Engineer: The target is the flagellar protein FliL from a Chloroflexota bacterium: MNAPPVPPALPVPGEGVLFDVGTKVINLADPGGRRYLKVGIVLEFAPHDTAWYTMATEQRAELQALFETEMATKQPVIEDLVISIISSKSFEQVYTLEGKEGLRQEIINRINQMLPTQLVMYVYFNEFVVQ

The starting nanobody, numbered sequentially like the target, is: QVQLVESGGGLVQPGGSLRLSCVDSRSISNYVFYNWYRQAPGKERELVAALKGPDVPLYADSVKGRFTISRDNAKNTVYLQMRDLKPEDTAVYYCNLPEPGDPGDGPWGQGTQVTVSS

Here is the predicted structure of the unmutated complex.
């Protein structure tokens, strides 16, 4: 008989609570409005209790549903913030790997400054096309 | 059942300091979010500080630079260190553990009274 796993003491990146912001097409700040970014964004949030990492699938599904209910009222504010951040960037600011990492960190920091009961640990870009 | 006990309030002169404590009686909790609220007479309860994860604080503008939130996991205790207290800080202070889907509506304990008198 295996002992039950022990939850970690702190939130662990990589297996947190995922929230799909969706795919957006956002005009960049370049002159003439000629550049845009098509970006798919998934946010990884810390769970409220680190027992999350050791829970069975059914327990996680229940907590995921509660999380999604809470986030429904916050999603428009998060989307507006993401659009505002990206629309302030030029092609040169997002094209490079360093620019992409900077964008990721800015999104994390800005969301975390506005939400008292959530913590974004990471931002995943599941689509990232600059044109 | 969550059992949070606030303490450390009292009467203090303007410019003084207090440290509030919030003890989580469940001792095995691995909660990630801790909030302090306050409610002055005749006013709505307002967020004062939040501690998110190990070290990501968020403060109301009215207390930035004067208040510090922290946690001691060994003691299952969250602290609100208040410095440079002002009469407008007079209120009952409450701690709360946000849960998934809960916008911070309680349940609330008795809190701890902070009175700043000139």

All structures and binding effects discussed here, however plausible, are computed rather than measured.

What happens with the nanobody mutations V32->A and G53->P?

Analyst: Predicted binding is sharply reduced, with no reliable pose. In CDR1, V32 lies against target P11, P47 and H48, while G53 in CDR2 only grazes target L119. Alanine may lose packing and proline may strain the loop, but their effects can't be separated.

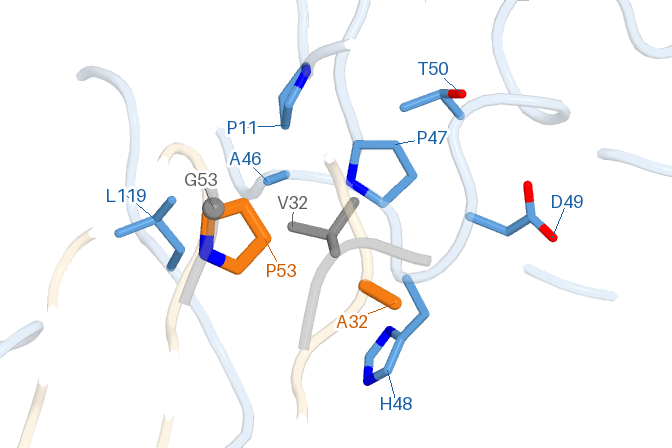
V32->A and G53->P on the earlier pose near target P47, H48 and L119, with old side chains gray, new ones orange and target residues blue. Here and below, any dashes link polar atoms that lie close in one sampled model; some don't hold up in repeat predictions, and the text doesn't count them.

Engineer: And P100->Y, in CDR3?

Analyst: The variant scores far below the starting design. P100 rests on target H48, and the tyrosine version finds no convincing placement, so contacts can't tell us why.

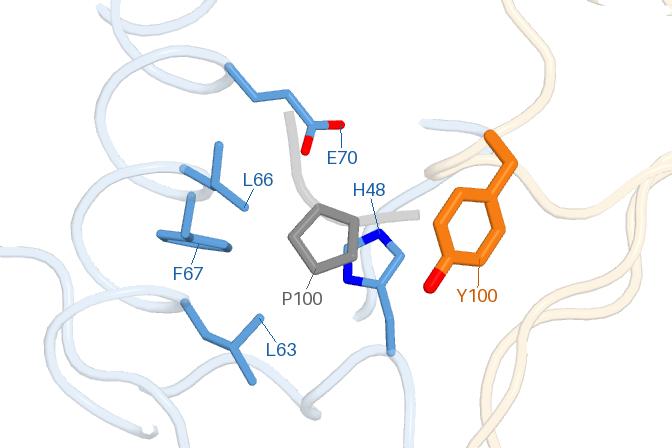
P100->Y on the earlier pose, near target H48, L63, L66 and F67.

Engineer: What about F33->N in CDR1?

Analyst: It is a much poorer predicted binder, with an uncertain pose. F33 spans target H48, T117, Q118 and L119, and a small polar amide probably can't replace that broad hydrophobic ring.

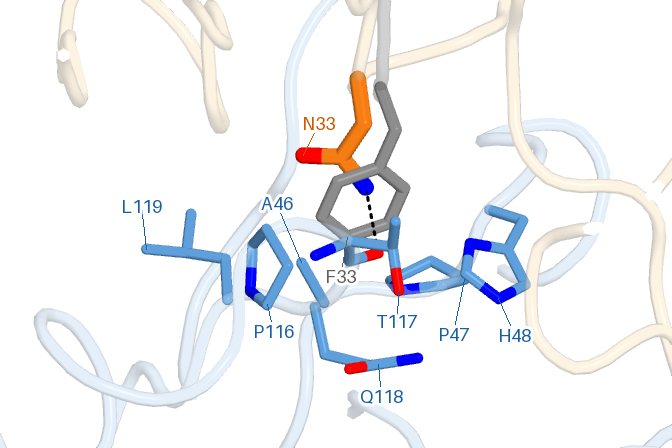
F33->N beside target H48 and T117 to L119.

Engineer: How does L58->W in CDR2 fare?

Analyst: Predicted binding is improved, and this becomes the working design. Leucine lies against target Q113, whereas tryptophan hydrogen-bonds to that residue's backbone and covers target P116. A large ring with an NH donor seems to suit this spot, even though the nanobody's A50 and K52 lose their packing on P116.

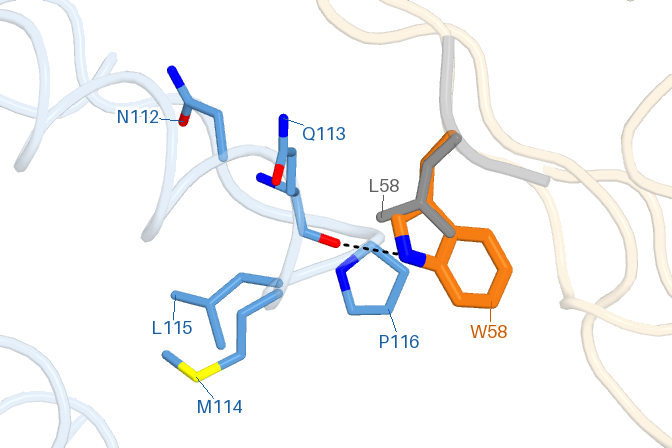
L58->W beside target Q113 and P116.

Engineer: Suppose we add Y31->S together with P100->Y.

Analyst: The modelled interaction gets stronger, so both join the working design. S31 gives up tyrosine's packing on target D49. Y100, however, hydrogen-bonds to the backbone of target H48 and extends proline's contacts with H48 and L66 to the helix residues L63 and F67. That hydrophobic contact plausibly helps, but P100->Y alone scored far below the start, so its effect appears to depend on S31, W58 or both.

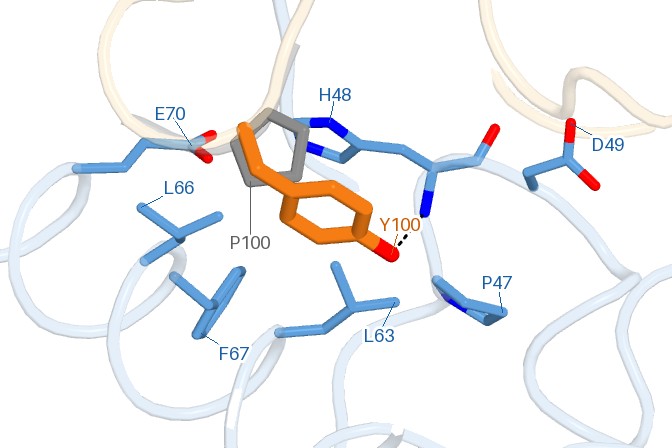
P100->Y among target H48, L63, L66 and F67.

Engineer: What does F33->Y do?

Analyst: It is predicted to bind far more weakly, and no dependable pose emerges. Only a hydroxyl is added, which suggests that the site between target H48 and L119 has little room or no partner for it.

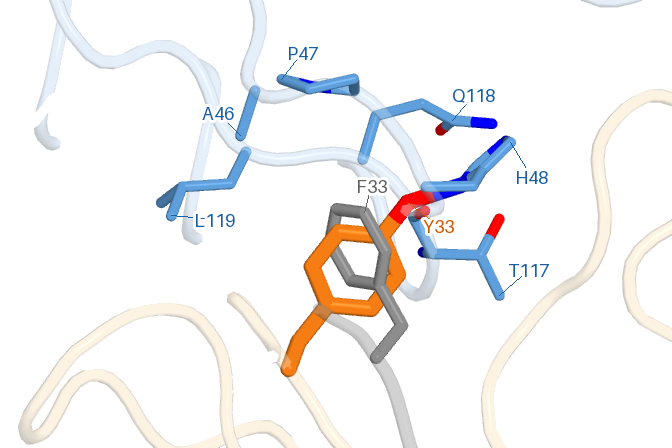
F33->Y beside target H48, Q118 and L119.

Engineer: And F33->G combined with Y100->R?

Analyst: The pair scores far below the working design. Glycine loses the ring's packing and only brushes target H48. Arginine forms a salt bridge with target D49 and still touches L66, but leaves H48, L63 and F67. Either loss of an aromatic ring could be responsible.

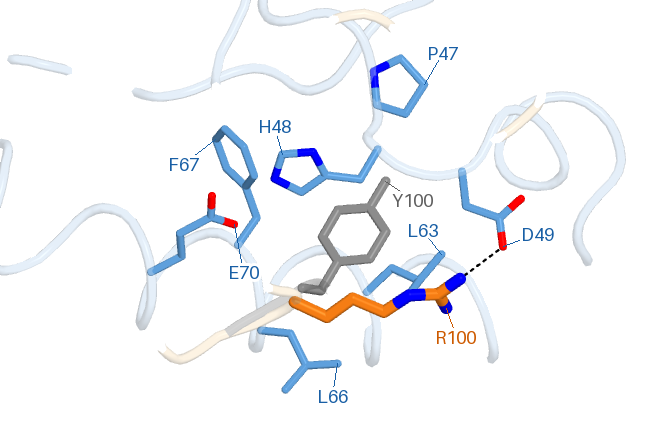
Y100->R near target D49, L63, L66 and F67.

Engineer: What happens with K52->S in CDR2?

Analyst: Predicted binding is greatly reduced, and the pose becomes unreliable. K52 hydrogen-bonds to the backbone of target N112, L115 and Q118, where a helix ends, and leans on L119. Serine is presumably too short to reach those carbonyls.

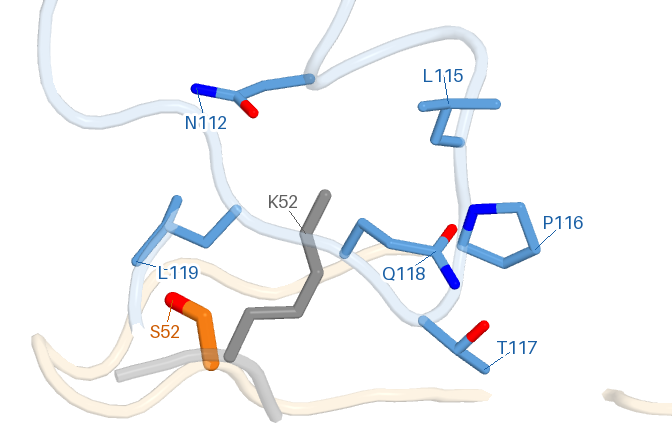
K52->S on the earlier pose, near target N112, L115 and Q118.

Engineer: How about A50->F with K52->G?

Analyst: This is a far poorer predicted binder, with no trustworthy placement. Glycine removes the lysine's hydrogen bonds, and phenylalanine might crowd target P116, which A50 only skims. The variant doesn't isolate either effect.

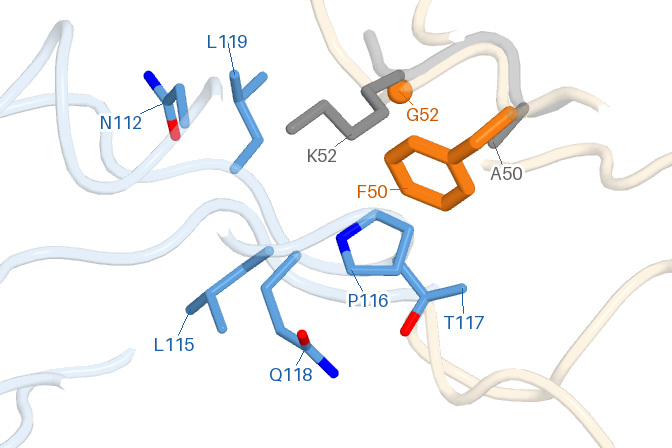
A50->F and K52->G on the earlier pose, near target N112, P116 and Q118.

Engineer: What of N30->S in CDR1?

Analyst: Predicted binding is essentially unchanged, so N30 stays. Serine trades packing on target P7 and T50 for a hydrogen bond to D49, and keeps the backbone pairing with T50. That pairing may matter more than which small neutral side chain sits here.

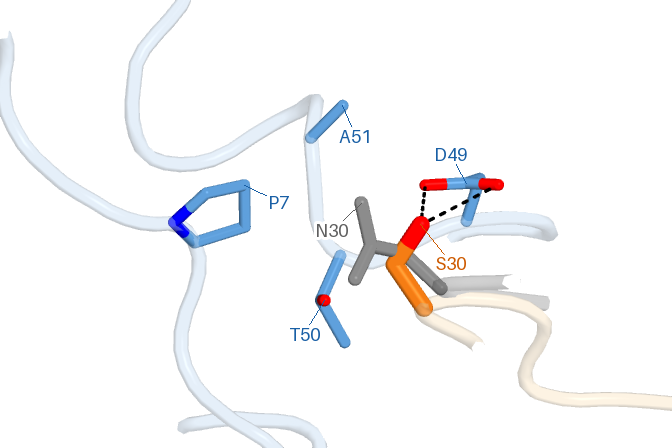
N30->S near target P7, D49 and T50.

Engineer: And K52->Y?

Analyst: The modelled interaction gets much weaker, without a credible pose. Tyrosine is long, but its rigid ring and hydroxyl probably can't mimic a flexible, charged amine donating to the target's backbone carbonyls.

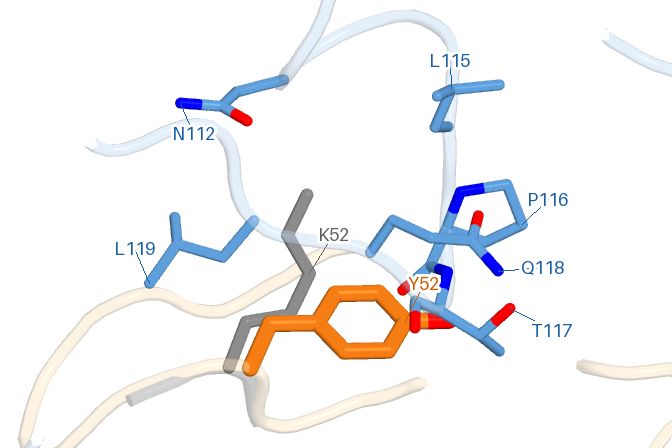
K52->Y on the earlier pose, near target N112, L115 and Q118.

Engineer: What if N30->D comes with W58->L?

Analyst: Predicted binding is heavily reduced, and the pose is unresolved. Leucine undoes the earlier tryptophan gain, while aspartate puts a negative charge near target D49. Repulsion is plausible, since earlier designs hold a pose with L58, but N30->D isn't tested alone.

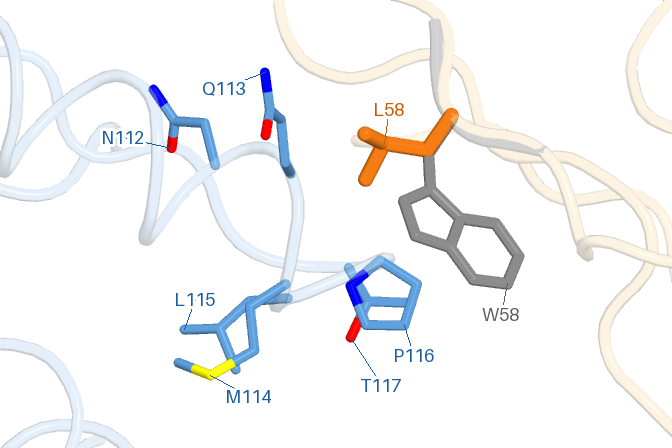
W58->L on the earlier pose, near target Q113 and P116.

Engineer: How do N35->S and P103->K fare together?

Analyst: They score about level with the working design and aren't kept. N35 in CDR1 hardly touches target T117, P103 in CDR3 rests on target E70, and neither replacement makes lasting contact. The nanobody's D102 gains a salt bridge to target K74 while Y100 loses target L63, so the shifts may cancel.

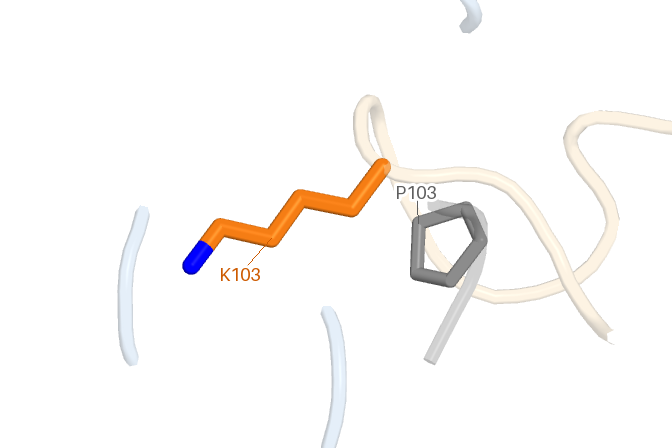
P103->K with the old binder laid onto the new pose and no target residue close enough to draw.

Engineer: And N35->Q by itself?

Analyst: It is predicted to bind more weakly. Glutamine, like asparagine, only grazes target T117. Elsewhere, the nanobody's N30 loses target P7 and V32 loses P11 and P47, though K52 gains some packing. The longer side chain may nudge CDR1 out of position.

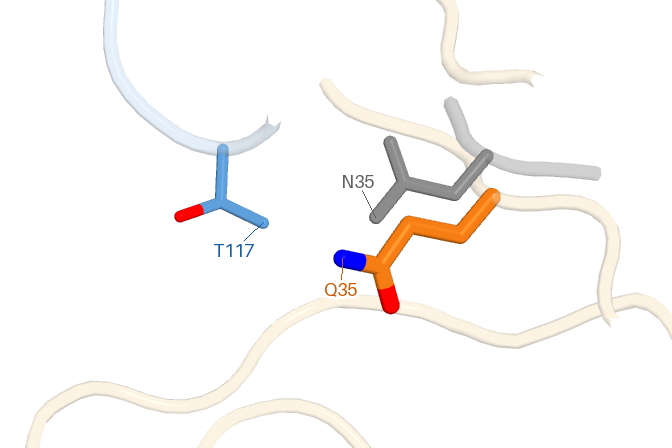
N35->Q near target T117.

Engineer: What does Y100->W do?

Analyst: It is a better predicted binder and becomes the working design. Tryptophan drops tyrosine's hydrogen bond but keeps target H48, L63, L66 and F67, and also reaches target V17, P47 and W52. Filling this largely hydrophobic pocket apparently outweighs that loss, along with the loss of W58's bond to target Q113 and V32's contact with target P47.

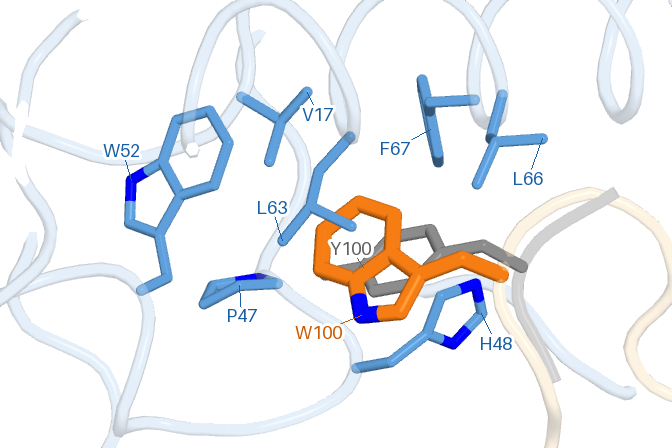
Y100->W among target V17, P47, H48, W52, L63, L66 and F67.

Engineer: And V32->M with E99->R?

Analyst: Predicted binding is reduced, so neither is kept. Methionine preserves the backbone pairing with target H48 but swaps P11 and D49 for P8, L10, P47 and T50. Position 99 in CDR3 only skims target H48 and E70 with either charge. The contacts don't clearly explain the drop.

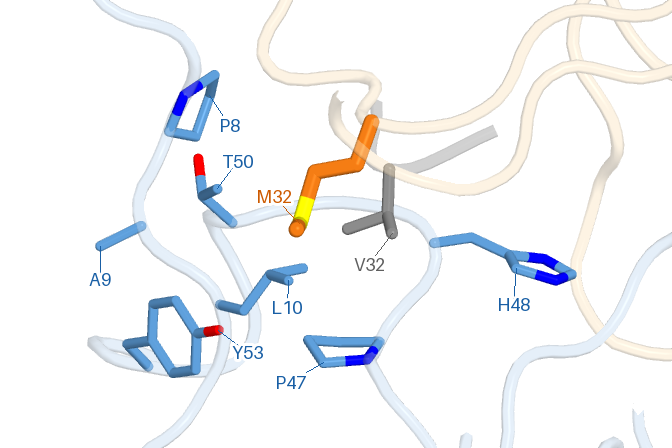
V32->M near target P8, L10, P47, H48 and T50.

Engineer: Which design comes out best overall?

Analyst: The one carrying Y31->S, L58->W and P100->W. It is predicted to bind far more tightly than the start, with moderate confidence in the modelled interface: QVQLVESGGGLVQPGGSLRLSCVDSRSISNSVFYNWYRQAPGKERELVAALKGPDVPWYADSVKGRFTISRDNAKNTVYLQMRDLKPEDTAVYYCNLPEWGDPGDGPWGQGTQVTVSS

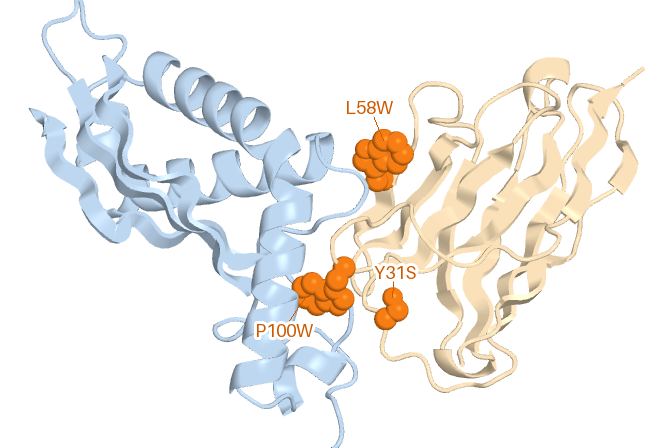
The final complex, with the target pale blue, the nanobody pale orange and side chains that differ from the start as orange spheres.

Engineer: So what does this target want from a binder?

Analyst: The predictions favor large aromatics at nanobody positions 58 and 100: tryptophan over target P116, and another in the pocket lined by target V17, W52, L63, L66 and F67. The gain at 100 appears only with S31 and W58 present. They also favor phenylalanine at 33, between target H48 and L119, and lysine at 52 to reach the backbone of target N112, L115 and Q118. Positions 30 and 32 pair with the backbone of target T50 and H48, with asparagine or serine suiting 30 and valine the safest choice at 32.

The predictions argue against shrinking F33 or adding polarity to it, replacing K52, or lengthening N35 to glutamine. Aspartate at 30 and arginine at 100 are suspect too, though each appears only alongside another mutation.